# Fitting an antibody to an acidic loop and its neighbouring helices

How does an antibody grip a surface where charged and greasy groups sit side by side? Covering nonpolar side chains is generally favourable, but burying a charge strips away water that the binder must replace with polar partners. Our target, a DUF4160 domain-containing protein from Pasteurellaceae, poses this problem with an acidic loop beside helices bearing aromatic and charged residues.

Target sequence: MPVILRFKGYVFFFYSNEGNPLEPAHIHVRNAESEAKFWLEPDISLARNDGFNSKELKEIFVIVETHRMQFTEAWYDYFS

Starting antibody variable domains: VH: EVQLVESGGGLVQPGGSLRLSCAASGYSISDDAQHWVRQAPGKGLEWIGGIYPEFGVTIFSPKFKGRFTISADTSKNTAYLQMNSLRAEDTAVYYCARFEHDLARQYWGQGTLVTVSS VL: DIQMTQSPSSLSASVGDRVTITCRASSSDVRYFLHWYQQKPGKAPKLLIYSVSRLASGVPSRFSGSRSGTDFTLTISSLQPEDFATYYCQQTSTYRTFGQGTKVEIK

In silico complex, binder last:
């Protein structure tokens, strides 16, 4: 489980086995109680939300948008 | 079946205002971003901006921020492009678009023509 | 603001030819955030390739994409009559910027 970023109490990571078959690039995010999945390409989109409220999702979206080059590059470097 | 239908185009005088609509069916506009792209006659494609209704976030090309506003009404499953202080160079076909990540597929409307002319 | 410079502006080719269209980014930050579109007259654009090299749904395998540094290439391995169109690259690294387009005419 590679962790890509820890920021504002959120952990952004990949599951190690998600490149088979290769999906569009995405990032998982969690805190102590909740987890979500965001598609990175070609646009940021919420794929799944388990427990985050609207305020948290908006905060997470801003973080994902800000770091989308880092997350997408990490995806291709890890699952290549 | 996913469909996007733009409406509200037409002839408007310079300095005028116009609101375009993008009515979506076959999915909820809360699921994904809704984008506006325009194309002046005989010219290339130009991205205007997008809205993420689930998050209440709008992202604009710096060129259009201030004159154009993007909004959505999730109860009508419709996105809007409000255009103010229109100029002749805003004459274009305006498209709305959405990318469906699970199927690696984009959906575009047919476009609506806006003509800014005295 | 990231500029995308497409070349050539237009080309003519015969059915069966290998066609190459190039897009150069003004920034090394574009990396994997490069997509290719096809547009036929009077129609909305259609996504062909996303993230440099990934085929969109329903796109024939004669289309391919690649990157070398800030140069991105769309290749049509064997041009077909239905490939007459204008092709655009688009970067989505910082905002969204389309190239100016390349018109492909079939002889």
């Amino acid at each position: 489980m590679p962790v890509i970023l820890r920021f504002k109490g959120y952990v952004f990571f990949f599951y190690s086995n998600e490149g088979n078959p290769l999906e569009p690039a995405h990032i998982h995010v969690r805190n102590a109680e909740s987890e979500a999945k965001f598609w990175l390409e070609p646009d940021i989109s919420l794929a799944r939300n388990d427990g985050f409220n609207s305020k948290e999702l908006k905060e997470i979206f801003v973080i994902v948008e800000t770091h989308r080059m880092q997350f997408t590059e990490a995806w291709y470097d890890y699952f290549s | 079946e996913v469909q996007l239908v733009e409406s509200g185009g037409g002839l408007v005088q310079p300095g005028g205002s116009l609101r375009l609509s993008c009515a979506a069916s076959g999915y909820s506009i809360s699921d994904d971003a809704q984008h506006w792209v325009r194309q002046a006659p005989g010219k290339g494609l130009e991205w205007i901006g997008g809205i993420y209704p689930e998050f209440g976030v709008t992202i604009f090309s710096p060129k259009f921020k201030g004159r154009f506003t993007i909004s959505a009404d999730t109860s009508k499953n419709t996105a809007y492009l409000q255009m103010n202080s229109l100029r002749a160079e805003d004459t274009a076909v305006y498209y709305c678009a959405r990318f469906e990540h699970d199927l690696a597929r984009q959906y575009w409307g047919q476009g609506t023509l806006v003509t800014v002319s005295s | 603001d990231i500029q995308m410079t497409q070349s050539p502006s237009s080309l003519s080719a015969s059915v069966g030819d290998r066609v190459t269209i190039t897009c150069r980014a003004s920034s090394s930050d574009v990396r994997y955030f490069l997509h290719w579109y096809q547009q036929k007259p009077g129609k909305a654009p259609k996504l062909l390739i996303y993230s440099v090299s990934r085929l969109a749904s329903g796109v024939p395998s004669r289309f391919s994409g690649s990157r070398s540094g800030t140069d991105f290439t769309l290749t049509i391995s064997s041009l077909q009559p239905e490939d007459f169109a204008t092709y655009y690259c688009q970067q989505t690294s910082t905002y969204r910027t389309f190239g100016q387009g390349t018109k492909v005419e079939i002889k």

All structures and binding effects here come from computation rather than experiment. The prefixes H: and L: mark the antibody's heavy and light chains, target residues have no prefix, and numbering is sequential along each chain. Each mutant is built on, and compared with, the best design so far, called the template.

## Mutant 1

What does glutamate in place of L:Asp29 do? The aspartate, in the first light-chain loop, rests against the target's Met69.

Prediction: The substitution is tolerated without benefit, and the template stays. Glutamate keeps both the charge and the Met69 contact, so its extra length seems to add little.

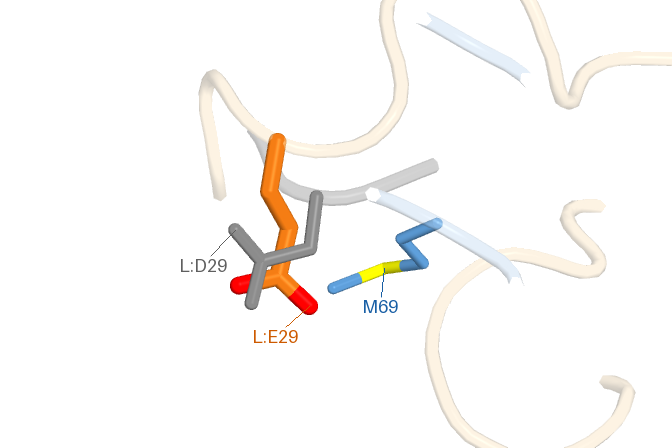
Glutamate in place of L:Asp29 near Met69, with the old side chain gray, the new one orange and target residues blue. Dashes in these pictures mark polar contacts in a single prediction; the description keeps to bonds found in a majority of the models.

## Mutant 2

In the third heavy-chain loop, H:Asp102 just grazes Trp39. What happens with glutamate in its place?

Prediction: The modelled interface improves, making this the template. The glutamate has no lasting target contact. Elsewhere, L:Tyr32 gains Thr72 and L:Arg54 gains Pro24, while L:Ser51 loses its hydrogen bond to Tyr76, so the benefit may be indirect.

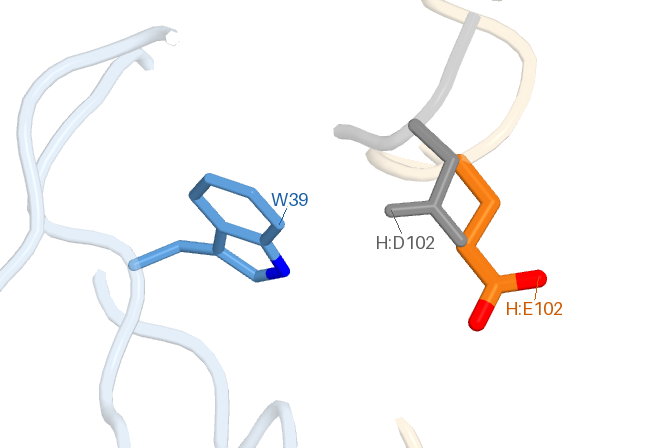
Glutamate in place of H:Asp102, with Trp39.

## Mutant 3

What about tyrosine in place of L:Phe33 and serine in place of L:Arg96? The phenylalanine lies against helical Arg68, Met69 and Thr72. The arginine forms a salt bridge with Asp43 but sits near the similarly charged Arg68.

Prediction: Predicted affinity decreases sharply. Tyrosine adds contact with Glu41 and hydrogen bonds to Thr72 and the Arg68 backbone, while serine lets go of the target. The lost salt bridge or the added hydroxyl could matter, but neither can be blamed alone.

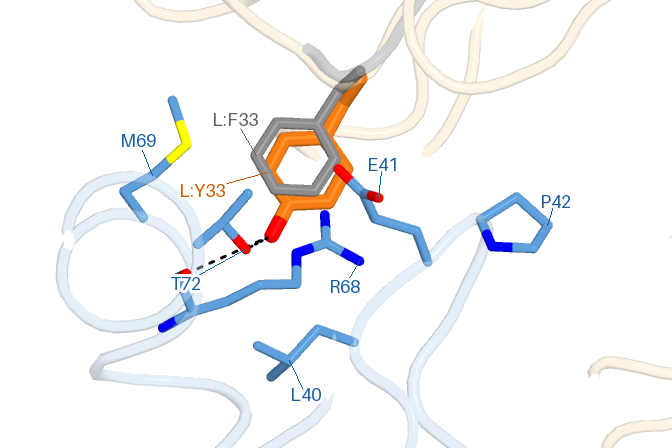
Tyrosine in place of L:Phe33, with Glu41, Arg68, Met69 and Thr72.

## Mutant 4

How does the template take isoleucine in place of H:Val57, tyrosine in place of H:His101 and leucine in place of L:Thr94? The valine touches Phe61, and the threonine has no regular partner. The histidine contacts Trp39, Pro42 and Ser45 and hydrogen-bonds to the backbone of Glu41 and Asp43.

Prediction: This mutant is far inferior by the score. Isoleucine retains Phe61 and leucine stays unengaged. Tyrosine lies along the acidic loop but lacks the Glu41 backbone bond, a plausible cost that this combination cannot isolate.

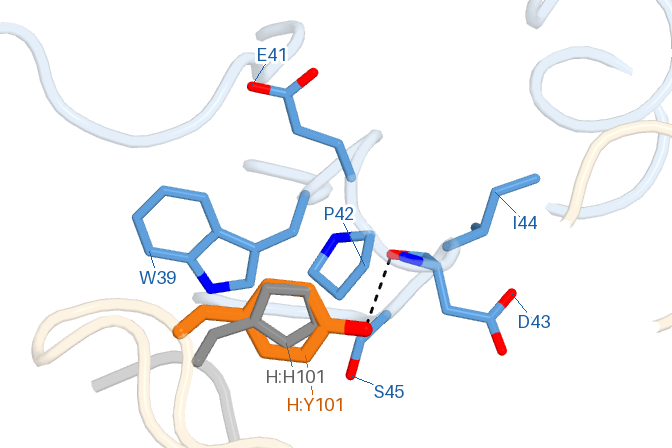
Tyrosine in place of H:His101, with Trp39 and Glu41 through Ser45.

## Mutant 5

What if isoleucine in place of H:Val57 and tyrosine in place of H:His101 come with aspartate in place of L:Thr92? Valine and histidine meet Phe61 and the acidic loop respectively, while the threonine's backbone hydrogen-bonds to Arg68.

Prediction: The combination is predicted to be severely damaging. No reliable binding arrangement emerges, so contacts cannot explain why.

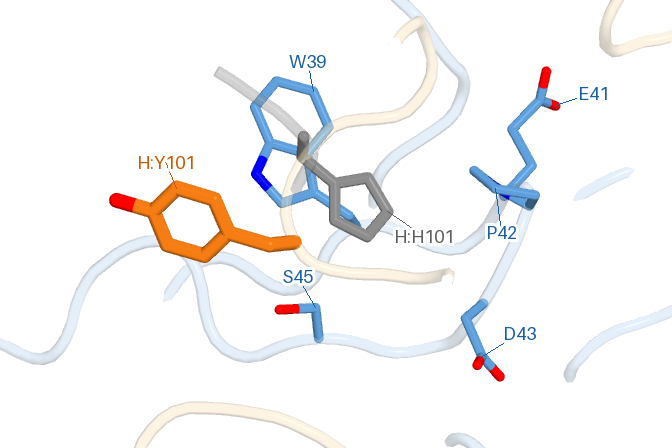
Tyrosine in place of H:His101, overlaid on the template's pose beside Trp39, Glu41, Pro42, Asp43 and Ser45.

## Mutant 6

Does aspartate in place of H:Gly56 matter? This glycine in the second heavy-chain loop makes no sustained target contact.

Prediction: Predicted affinity is essentially unchanged, and the substitution is left behind. Aspartate only brushes Lys58, probably too loosely for useful charge pairing, and H:His101 loses contact with Pro42.

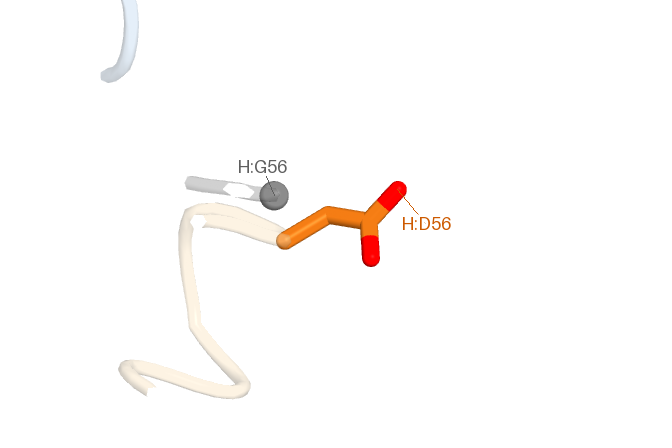
Aspartate in place of H:Gly56, with no target residue near enough to show.

## Mutant 7

L:Arg54, in the second light-chain loop, touches Pro24 and hydrogen-bonds to the backbone of Leu22 and Glu23. How does lysine fare in its place?

Prediction: The modelled interface deteriorates. Lysine leaves that target loop and settles against Tyr76. Since the charge is preserved, arginine's reach and its branched set of hydrogen-bond donors are probably what count.

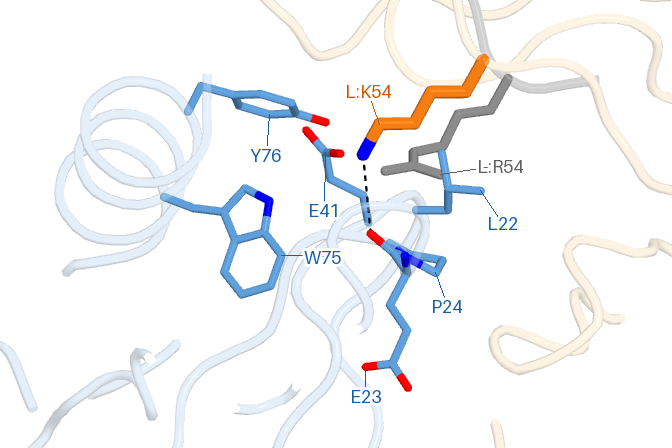
Lysine in place of L:Arg54, with Leu22, Glu23, Pro24 and Tyr76.

## Mutant 8

What follows from tyrosine in place of L:Ser93? The serine sits in the third light-chain loop without a consistent target partner.

Prediction: The mutant is about level by the score, so serine stays. The ring reaches Met69 and L:Tyr32 gains Glu73, but L:Asp29 loses Met69, H:His101 loses Pro42 and L:Arg54 loses Pro24. Gains and losses may cancel.

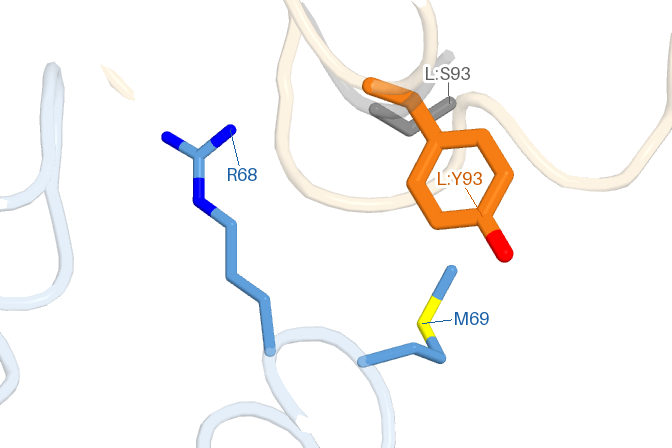
Tyrosine in place of L:Ser93, with Arg68 and Met69.

## Mutant 9

In the same loop, what about serine in place of L:Thr92 and glycine in place of L:Tyr95? The threonine bonds to Arg68 through its backbone, and the tyrosine has no stable target contact.

Prediction: The pair is predicted to be tolerated, though the template is retained. Serine preserves the backbone bond and glycine remains unengaged, suggesting that the deleted atoms contribute little.

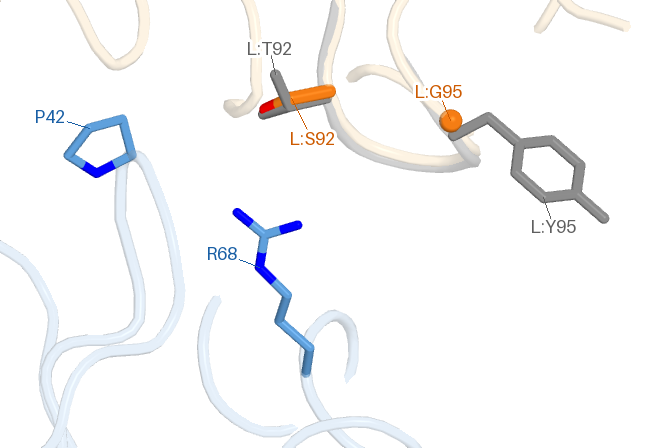
Serine in place of L:Thr92 and glycine in place of L:Tyr95, with Pro42 and Arg68.

## Mutant 10

H:Asp32, in the first heavy-chain loop, hydrogen-bonds to Ser45 on a target strand. What does isoleucine in its place do?

Prediction: Predicted affinity holds steady, and aspartate stays. Isoleucine loses the bond without finding another contact. Perhaps water serves Ser45 about as well as aspartate does.

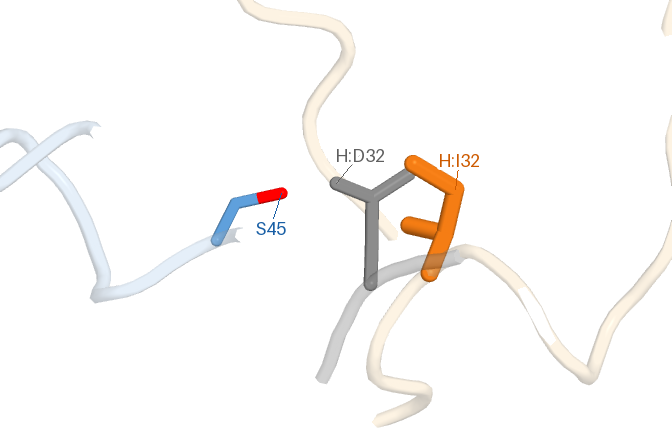
Isoleucine in place of H:Asp32, with Ser45.

## Mutant 11

How do histidine in place of L:Tyr32 and tyrosine in place of L:Phe33 behave together? The original tyrosine covers Thr72 and Tyr76, and the phenylalanine covers Arg68, Met69 and Thr72.

Prediction: The modelled interface is about as good as before, and neither substitution is kept. Histidine retains only Tyr76, while the new tyrosine adds Glu41 and a hydrogen bond to Thr72. This helix apparently accepts more than one pairing of rings.

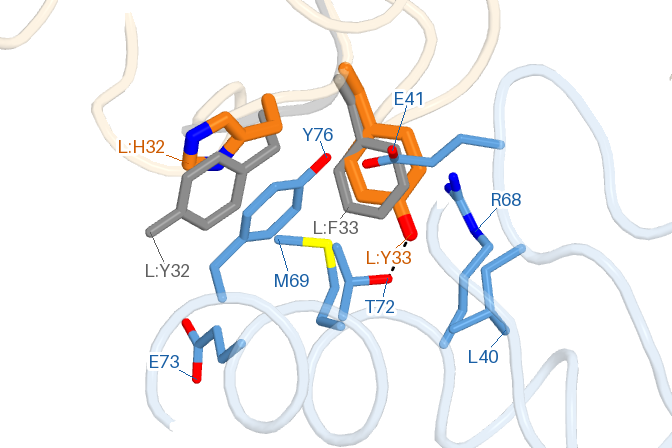
Histidine in place of L:Tyr32 and tyrosine in place of L:Phe33, with Glu41, Arg68, Met69, Thr72 and Tyr76.

## Mutant 12

What about tryptophan in place of H:Phe99, which rests on Pro42, with phenylalanine in place of L:Tyr32, which meets Thr72 and Tyr76?

Prediction: The modelled interface deteriorates greatly. Both rings keep their partners, and the new phenylalanine adds Glu73, although L:Arg54 loses Pro24. These contacts do not explain so large a drop. Tryptophan's bulk or the missing hydroxyl might contribute.

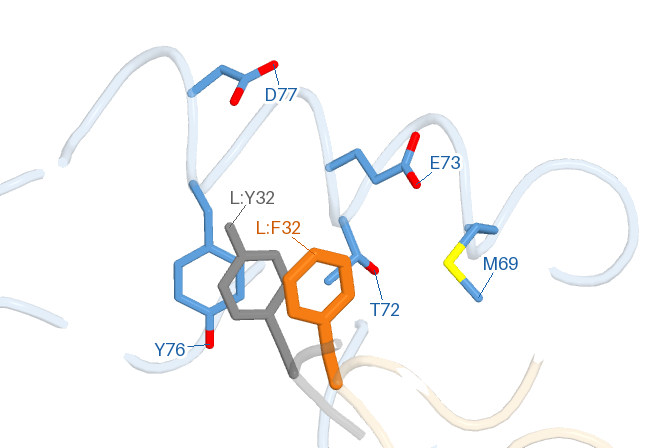
Phenylalanine in place of L:Tyr32, with Thr72, Glu73 and Tyr76.

## Mutant 13

What comes of leucine in place of H:Ser30 and lysine in place of L:Arg31? The serine has no persistent target contact, whereas the arginine forms a salt bridge with Glu73.

Prediction: Predicted affinity increases, and both substitutions enter the template. Lysine keeps the salt bridge, and leucine finds no partner. L:Tyr32 gains Glu73 as L:Asp29 loses Met69, shifts that leave the source of the gain unclear.

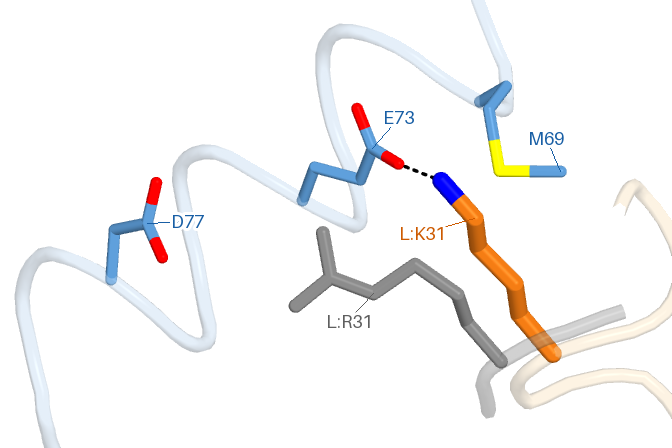
Lysine in place of L:Arg31, with Met69, Glu73 and Asp77.

## Mutant 14

What happens with tyrosine in place of H:Ala33, isoleucine in place of L:Lys31 and glutamate in place of L:Arg54? Alanine skims Asp43 and lysine pairs with Glu73. Arginine holds Leu22 through Pro24 and, in this template, forms a salt bridge with Glu41.

Prediction: The mutant is inferior by the score. Tyrosine contacts Asp43 and Phe61 and hydrogen-bonds to Glu65, but isoleucine disengages and glutamate merely grazes Tyr76. Losing the salt bridges to this acidic surface probably outweighs the new contacts.

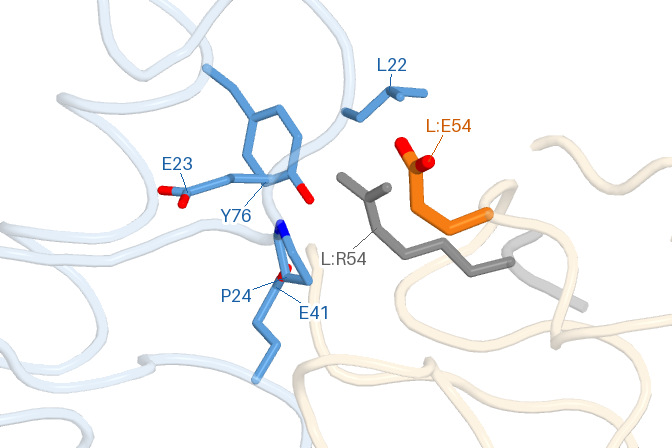
Glutamate in place of L:Arg54, with Leu22, Glu23, Pro24, Glu41 and Tyr76.

## Mutant 15

How about aspartate in place of H:Glu100, glycine in place of L:Tyr95 and serine in place of L:Arg96? The first two have no regular target partners, and the arginine now only brushes Asp43.

Prediction: The combination is predicted to be advantageous and becomes the template. None of the new residues engages the target steadily, but H:Phe55 gains Leu46 and L:Tyr32 gains Met69. Smaller side chains may let the loops settle, and unlike in mutant 3, the arginine has no Asp43 salt bridge to lose.

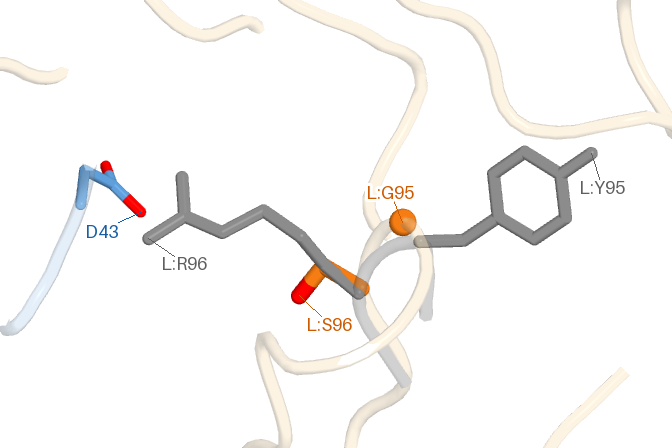
Glycine in place of L:Tyr95 and serine in place of L:Arg96, with Asp43.

## Mutant 16

What does tyrosine in place of H:His101 do alone? The histidine still touches Trp39, Pro42 and Ser45 and bonds to the backbone of Glu41 and Asp43.

Prediction: Predicted affinity decreases steeply. Tyrosine keeps the packing and Asp43 bond and even reaches Pro24, which L:Arg54 releases, but the Glu41 backbone bond disappears again. Histidine's compact ring, with two nitrogens, probably matches this backbone in a way tyrosine cannot.

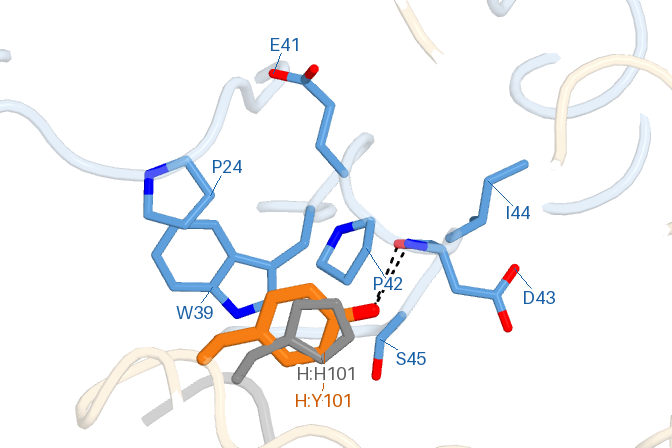
Tyrosine in place of H:His101, with Pro24, Trp39 and Glu41 through Ser45.

## Mutant 17

What results from threonine in place of H:Phe99, valine in place of L:Tyr32 and alanine in place of L:Ser51? Phenylalanine sits on Pro42, tyrosine spans Met69, Thr72, Glu73 and Tyr76, and serine hydrogen-bonds to Glu41.

Prediction: The set is predicted to be highly damaging. Threonine still touches Pro42, but valine keeps only Tyr76, and alanine trades the Glu41 bond for contact with Tyr76. L:Arg54 also loses Glu23 and Pro24. Reduced packing and lost hydrogen bonds may both contribute.

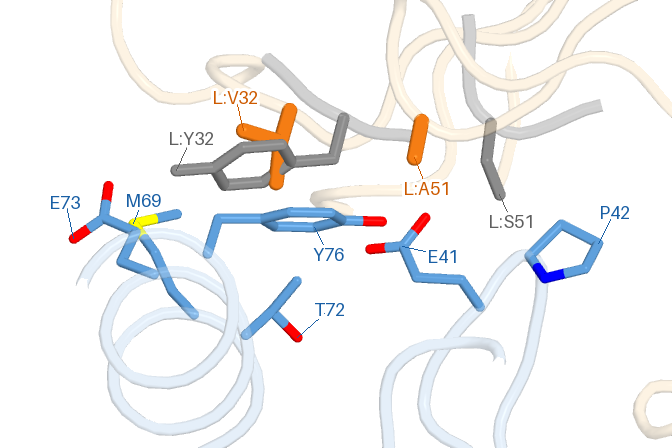
Valine in place of L:Tyr32 and alanine in place of L:Ser51, with Glu41, Met69, Thr72, Glu73 and Tyr76.

## What this target wants

The best design is mutant 15, far superior to the start by the score and with a confidently modelled interface. It accumulates H:Leu30, H:Asp100, H:Glu102, L:Lys31, L:Gly95 and L:Ser96.

Final sequence: VH: EVQLVESGGGLVQPGGSLRLSCAASGYSILDDAQHWVRQAPGKGLEWIGGIYPEFGVTIFSPKFKGRFTISADTSKNTAYLQMNSLRAEDTAVYYCARFDHELARQYWGQGTLVTVSS VL: DIQMTQSPSSLSASVGDRVTITCRASSSDVKYFLHWYQQKPGKAPKLLIYSVSRLASGVPSRFSGSRSGTDFTLTISSLQPEDFATYYCQQTSTGSTFGQGTKVEIK

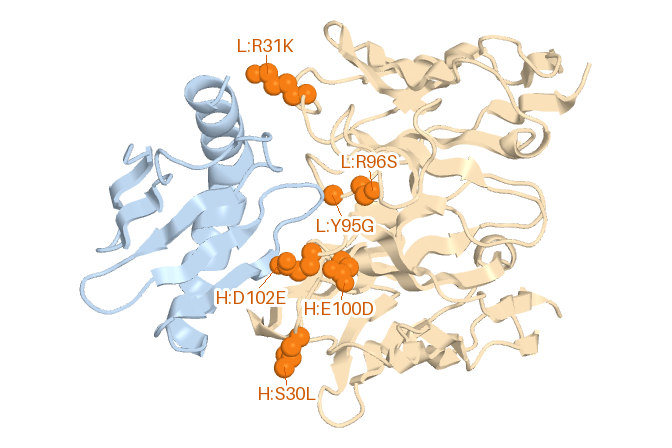
The final complex, with the target pale blue, the antibody pale orange and side chains that differ from the start as orange spheres.

At the acidic loop, the predictions favour H:His101 bonding to the backbone of Glu41 and Asp43. Around it, H:Phe99 covers Pro42, while L:Ser51 and H:His35 give Glu41 and Asp43 polar partners. On the helices, the favoured design uses aromatic rings: H:Tyr52 and H:Phe55 at Phe61, and L:Tyr32 and L:Phe33 along the face from Arg68 to Tyr76. It also places a positive residue at L:31 opposite Glu73, and specifically arginine at L:54 for the backbone of Leu22 and Glu23.

The predictions argue most directly against tyrosine at H:101 and lysine at L:54. Combinations that resize H:Phe99 or strip the positive charges from L:31 and L:54 also fare poorly. Extra contacts alone do not ensure higher predicted affinity: the favoured substitutions preserve the central interactions and mostly adjust loop residues that have little direct contact with the target.